Engineer: The site on this TIGR04076 family protein mixes exposed aromatic rings and prolines with charges of both signs. How does a nanobody cover the greasy parts while satisfying the polar ones?

The target sequence is MTETPDGDMDIYDLRVTVDRIEGRSVCGMAVGDHFELTDSAHLKLPDGQHFCVYALASVLPFLAAKQRDLAAGDWLAQDSHFACPDPEERLVMKVERTCRRRMNSADLT

The starting nanobody is QVQLQESGGGLVQPGGSLRLSCAASGTPFEFLLLGWYRQAPGKERELVASINFLGAAAYAESVEGRFTISRDNVKNTLYLQMNSLKPEDTAMYYCRDITYDSWGQGTQVTVSS

Structure prediction before any mutation:
């Protein structure tokens, strides 16, 4: 399902995008701000733009699982939304799979 | 999709207390940003309180010190303890999963002398 017997597997690149902000943003974030996770472990930001470390921290634990093939019933296999920890900000991010890449598990971090 | 069902509304006198409950089912409850909203007749729906997955809460100024939001991740239930109720608190109260933007059907709270 997620890995062949010789360690070859498909890994998705991800894009994390601020989908909604319903309160006051305290980290200078705006709807549409994003980062990408590429090549299994490379976090990429647009041209010198920032992404709030606390918003990042709220989504980070789920990214490795979301990069892999998942059973259809897994809640991470479907639309994935995550909220920033600040309850007043009500900042919600979505996580989308983008590119699918063939990689070997020996080369993954 | 999270499904939400509120209960615990009713008629109380000023200064009284009520506890609202919201039973949730569906997507893992423990990771959600949750909130209580209210809508009085002729007014827009407003945030009353929100609570994140770590239990940190925020409150509207009008209810701070009187209302307490809490969550039970074992029972998948969100609560709102409302103390020192005022006639201005009269409204339909809604449970919301802010993360996936799902709403309950609401429970009426009426505070009258």
């Amino acid at each position: 399902m997620t890995e062949t017997p010789d360690g070859d597997m498909d890994i998705y690149d991800l894009r994390v995008t601020v989908d909604r902000i319903e309160g006051r943003s305290v980290c200078g974030m705006a709807v549409g701000d994003h980062f990408e996770l590429t090549d299994s472990a490379h976090l990429k930001l647009p041209d010198g733009q920032h992404f709030c470390v606390y918003a990042l921290a709220s989504v980070l634990p789920f990214l490795a699982a979301k990069q892999r093939d998942l059973a259809a019933g897994d809640w991470l296999a479907q639309d994935s939304h995550f909220a920033c920890p600040d309850p007043e900000e009500r900042l919600v991010m979505k996580v989308e799979r983008t590119c699918r890449r063939r990689m070997n598990s020996a080369d993954l971090t | 999709q999270v499904q939400l069902q509120e209960s615990g509304g009713g008629l109380v006198q000023p200064g009284g207390s009520l506890r609202l409950s919201c039973a949730a089912s569906g997507t893992p409850f423990e990771f959600l940003l949750l909130g209580w909203y209210r809508q009085a007749p002729g007014k827009e729906r407003e945030l009353v309180a929100s609570i994140n997955f770590l239990g940190a809460a925020a409150y509207a100024e009008s209810v701070e010190g009187r209302f307490t939001i809490s969550r039970d991740n074992v029972k998948n239930t969100l609560y709102l303890q409302m103390n020192s109720l005022k006639p201005e608190d009269t409204a339909m109260y809604y449970c919301r999963d802010i993360t996936y933007d799902s709403w309950g059907q609401g429970t009426q709270v009426t505070v009258s002398s």

Analyst: Every structure and outcome here is a prediction, and none rests on measured binding. Numbering runs sequentially along each chain, not by an antibody scheme. At the start, the binder's CDR1 rests against the target's Phe62 and Trp75, and CDR2 against the loop from Pro85 to Glu88. CDR3 reaches Arg20, Glu22 and the stretch around His81.

Engineer: What does T27I in CDR1 do?

Analyst: The mutant is neither a better nor a poorer predicted binder, so the starting design remains the current lead. Thr27 only grazes the target's Trp75, and isoleucine finds no consistent partner.

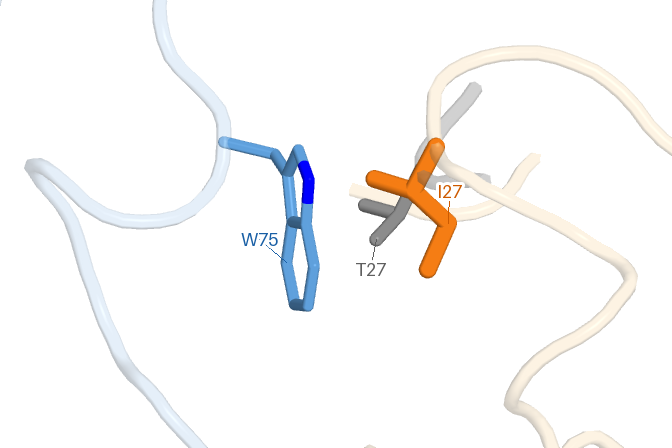
T27I near the target's Trp75, with the old side chain in gray, the new one in orange and target residues in blue. Here and below, any dashes link polar atoms that lie close in one sampled model; the discussion ignores those that don't recur across predictions.

Engineer: And T99D with Y100H, in CDR3?

Analyst: Predicted binding is about level, and neither is kept. Asp99 retains the backbone hydrogen bond to the target's Arg20, but trades packing on His81 and Phe82 for packing and a hydrogen bond at Ala83. Tyr100 lay against the target's Ser80 and His81, bonding to the backbone of Asp79 and His81, whereas histidine engages only Asp79. The binder's Tyr37 gains a hydrogen bond to Glu22, while its Phe31 leaves Phe62. Gains and losses may cancel.

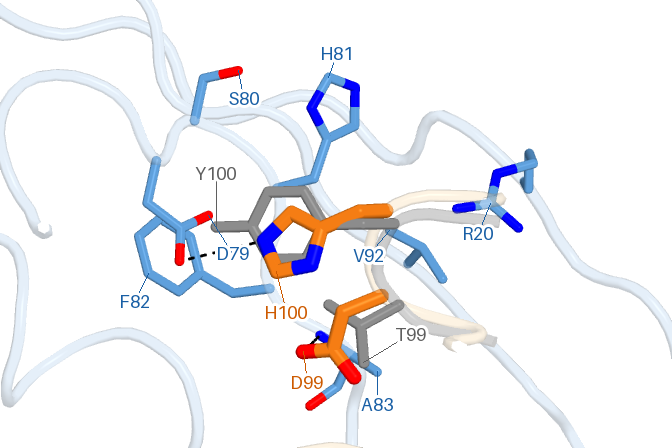
T99D and Y100H, with target residues including Arg20, Asp79, His81 and Ala83.

Engineer: What about N52H in CDR2 together with R96G in CDR3?

Analyst: That is a much poorer predicted binder, and both are dropped. Asn52 touched the target's Pro85 and hydrogen-bonded to its backbone, while Arg96 formed a salt bridge with the target's Glu22. The mutant has no reliable docked position, and this pairing cannot separate the two effects.

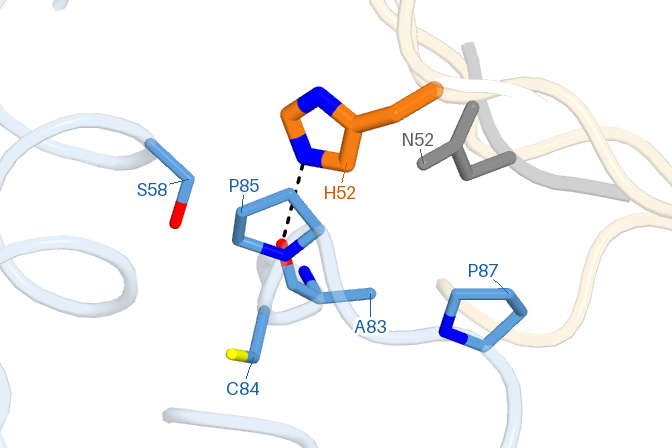
N52H beside the target's Cys84, Pro85 and Pro87.

Engineer: How do I98F and T99N fare in CDR3?

Analyst: They make a poorer predicted binder and are set aside. Phe98, like isoleucine, lies against the target's Arg90 and bonds to Arg20 through its backbone. Asn99 hydrogen-bonds to the target's His81 backbone but gives up threonine's links to Arg20 and Phe82. That may be the cost, though the bulkier Phe98 could contribute.

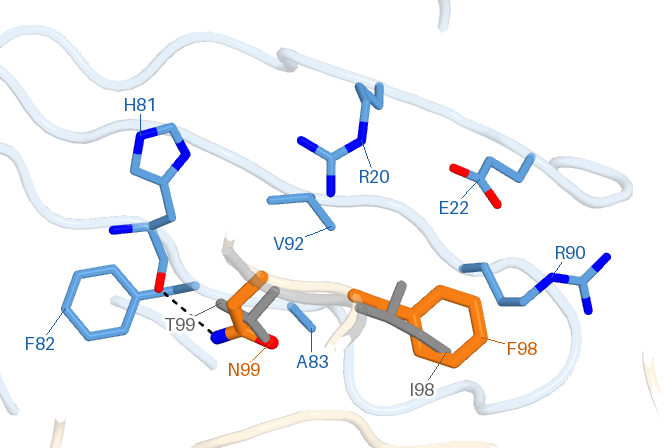
I98F and T99N, with the target's Arg20, His81, Phe82 and Arg90.

Engineer: What happens with R96L alone, in CDR3?

Analyst: The result is a far poorer predicted binder, so arginine stays. Leucine cannot pair with the target's Glu22, and no convincing complex emerges. It also removes a positive charge near the target's Arg20, but that relief apparently counts for less than the salt bridge.

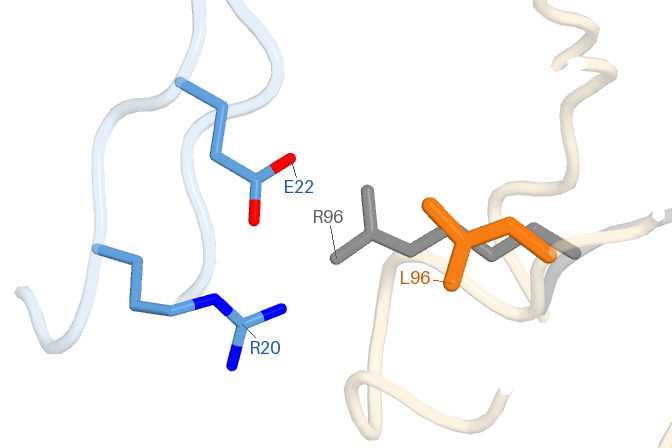
R96L facing the target's Arg20 and Glu22.

Engineer: And R96Q with I98L, in the same loop?

Analyst: This too is a much poorer predicted binder, and is discarded. With no dependable placement, the contacts of Leu98 cannot be judged. Glutamine is polar but uncharged, so losing the salt bridge to the target's Glu22 is a plausible cause, though I98L is not tested separately.

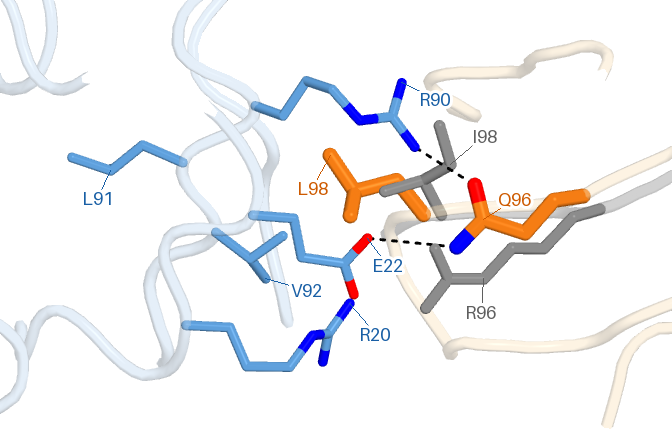
R96Q and I98L, with the target's Arg20, Glu22 and Arg90.

Engineer: What does S50D do in CDR2?

Analyst: It gives a better predicted binder, which becomes the current lead. Ser50 hydrogen-bonded to the backbone of the target's Pro87. Aspartate instead rests against that proline and forms a salt bridge with Arg90. The target's arginine is already flanked by the binder's hydrophobic Leu33, Leu47 and Ile98, so a charged partner probably suits it well.

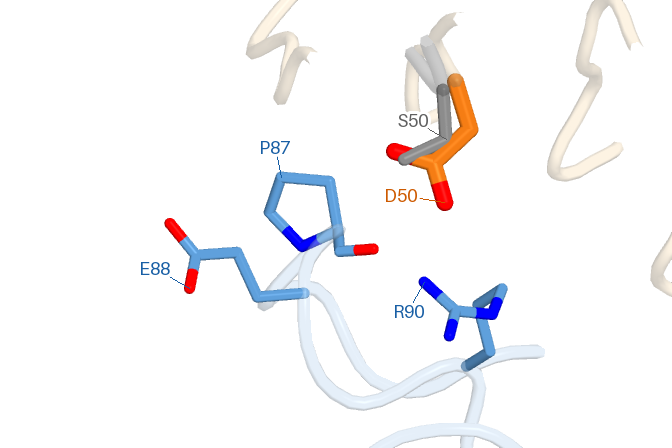
S50D with the target's Pro87, Glu88 and Arg90.

Engineer: How does the current lead take R96G in CDR3?

Analyst: It becomes a far poorer predicted binder, so the mutation is rejected. Glycine leaves nothing to reach the target's Glu22, and the docking is again uncertain. Even with Asp50 present, losing this arginine is enough, although glycine may also loosen the loop.

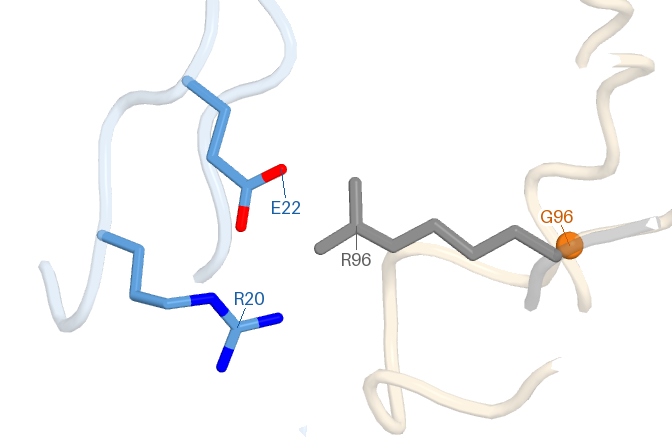
R96G opposite the target's Arg20 and Glu22.

Engineer: What about Y100R, further along CDR3?

Analyst: The mutant is a comparable predicted binder, and the current lead stands. Arginine swaps tyrosine's contacts with the target's Ser80 and His81 for a salt bridge with Asp79, and the binder's Thr99 picks up Ala83. A new charge pair need not pay, perhaps because water competes for it.

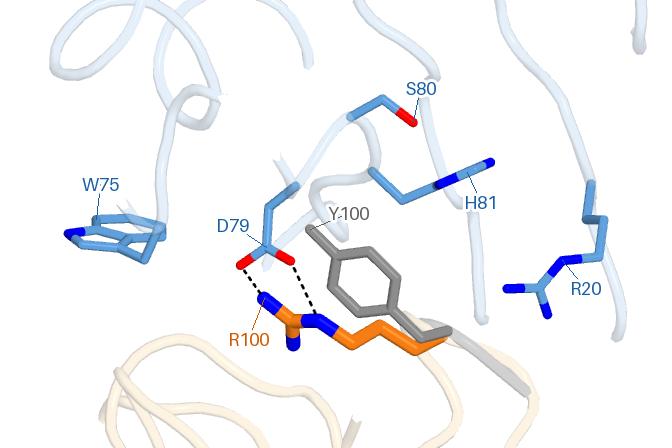
Y100R with the target's Asp79, Ser80 and His81.

Engineer: And N52T in CDR2?

Analyst: This one is a better predicted binder and takes over as the current lead. Threonine gives up asparagine's hydrogen bond to the target's Pro85 backbone but touches both Pro85 and Pro87. Its compact, branched side chain seems to suit those nonpolar rings. The gain comes even though the binder's Tyr100 slips off Ser80.

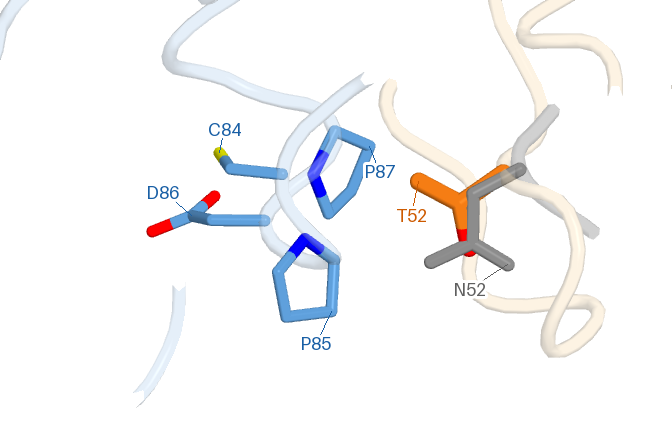
N52T against the target's Pro85, Asp86 and Pro87.

Engineer: What comes of F53H in CDR2 with Y100N in CDR3?

Analyst: Together they yield a better predicted binder, and both enter the current lead. His53 keeps phenylalanine's contact with the target's Pro85 but loses Ser58. Asn100 only brushes the target's Arg20 and His81, without tyrosine's hydrogen bond. The binder's Asp50 now also presses against Arg90, which may help, but these mostly reduced contacts do not explain the gain, and neither mutation can be credited alone.

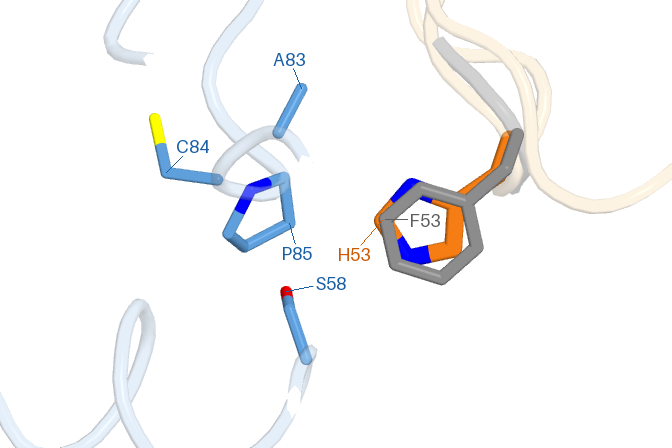
F53H near the target's Ser58 and Pro85.

Engineer: How about D50F in CDR2?

Analyst: A much poorer predicted binder results, so aspartate is retained. Phenylalanine still touches the target's Pro87 and Arg90 but cannot form the salt bridge. Its bulk may also push neighbours away, since the binder's Leu47, Thr52 and Ala58 lose their contacts with Arg90, Pro85 and Pro87, respectively.

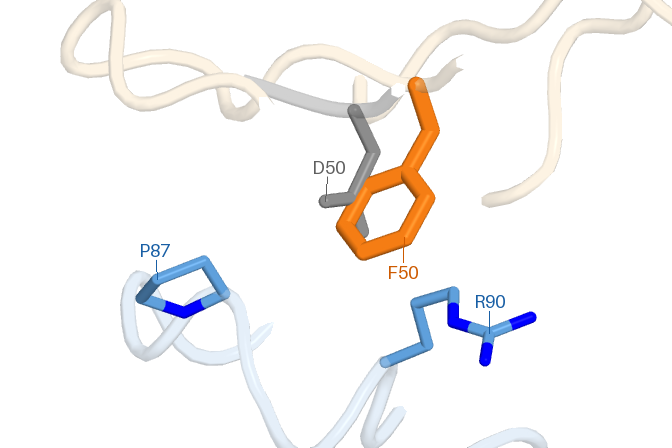
D50F with the target's Pro87 and Arg90.

Engineer: What does L33I do in CDR1?

Analyst: It makes a poorer predicted binder and is not adopted. Leucine spans the target's Ala83 and Arg90, while isoleucine, branching closer to the backbone, reaches only Ala83. The binder's Thr52 gains a hydrogen bond to the Pro85 backbone, but that apparently does not make up the loss.

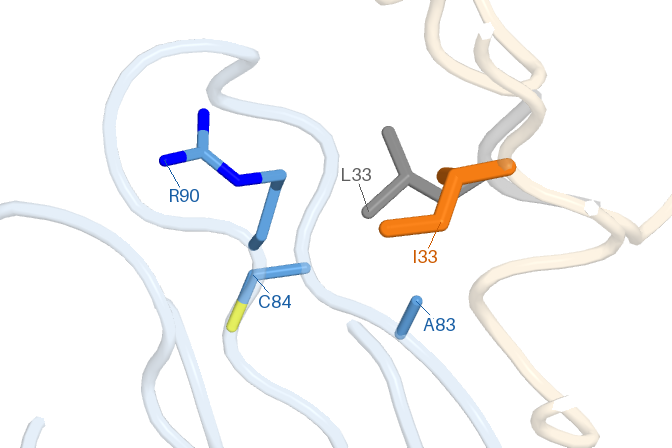
L33I with the target's Ala83, Cys84 and Arg90.

Engineer: And T27I in CDR1 combined with T52L in CDR2?

Analyst: The mutant is a far poorer predicted binder, leaving the current lead unchanged. Ile27, like threonine, hardly meets the target's Trp75. Leu52 adds the target's Asp86 to the two prolines, but the binder's His53 loses Pro85. T27I was neutral in the starting design, so I suspect leucine crowds this loop.

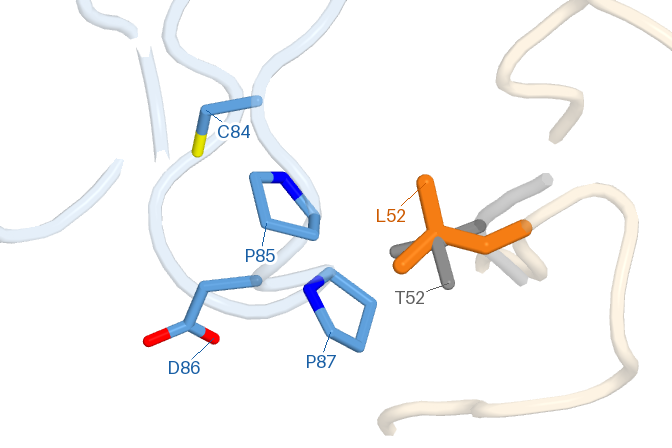
T52L against the target's Pro85, Asp86 and Pro87.

Engineer: What about F31I in CDR1?

Analyst: It is an equally good predicted binder, near enough, and Phe31 stays. Isoleucine keeps the contacts with the target's Phe62 and Trp75 and adds Phe82. This aromatic patch seems content with a hydrophobic partner, ring or not.

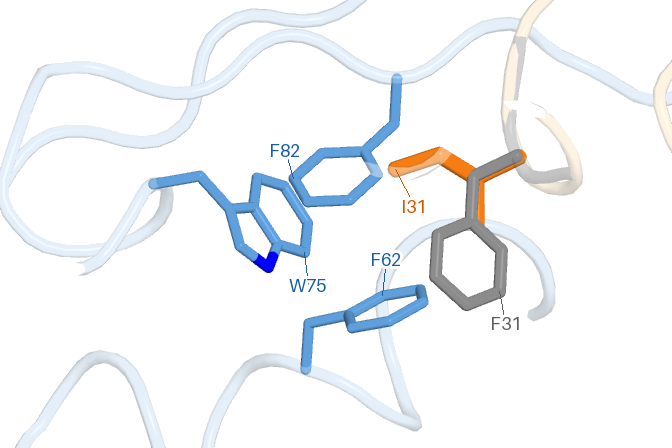
F31I among the target's Phe62, Trp75 and Phe82.

Engineer: And F31N in CDR1 with D101N in CDR3?

Analyst: That pair gives a poorer predicted binder and is left out. Asn31 touches the target's Phe62 but loses Trp75, while binder residue 101 only skims Arg20 in either form. A small polar group on the aromatic patch is the likelier cause, though the lost negative charge could matter.

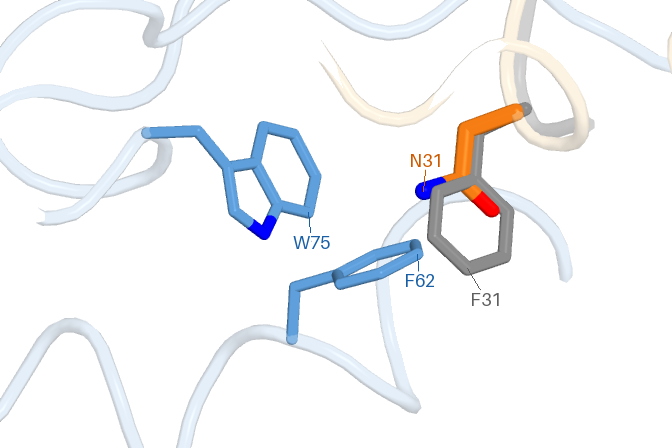
F31N with the target's Phe62 and Trp75.

Engineer: Which design comes out best, and what does this target want?

Analyst: The best carries S50D, N52T, F53H and Y100N. It is a much better predicted binder than the start, with a confidently modelled interface.

Its sequence is QVQLQESGGGLVQPGGSLRLSCAASGTPFEFLLLGWYRQAPGKERELVADITHLGAAAYAESVEGRFTISRDNVKNTLYLQMNSLKPEDTAMYYCRDITNDSWGQGTQVTVSS

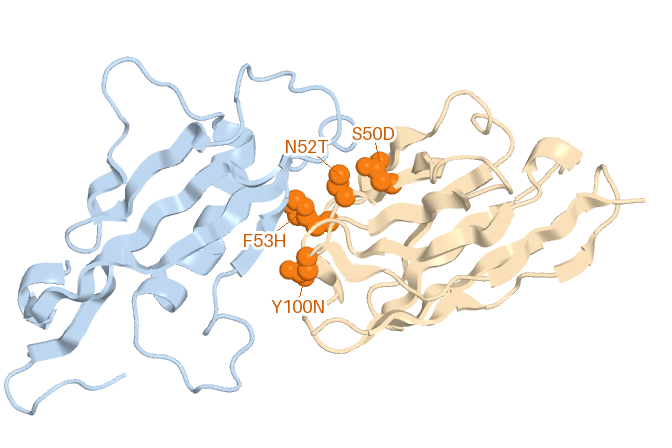
The whole final complex, with the target in pale blue, the binder in pale orange and the side chains that differ from the start as orange spheres.

The predictions favor two salt bridges, from the binder's Arg96 to the target's Glu22 and from its Asp50 to Arg90. They favor leucine at binder position 33, reaching Ala83 and Arg90, compact threonine at 52 against Pro85 and Pro87, and a hydrophobic residue at 31 against Phe62 and Trp75. The binder's Ile98 and Thr99 supply backbone hydrogen bonds to Arg20, while position 100 tolerates varied side chains, and His53 and Asn100 are supported only as a pair. They argue against removing either salt bridge, adding bulk at 50 and, less certainly, placing a large residue at 52 or a small polar one at 31.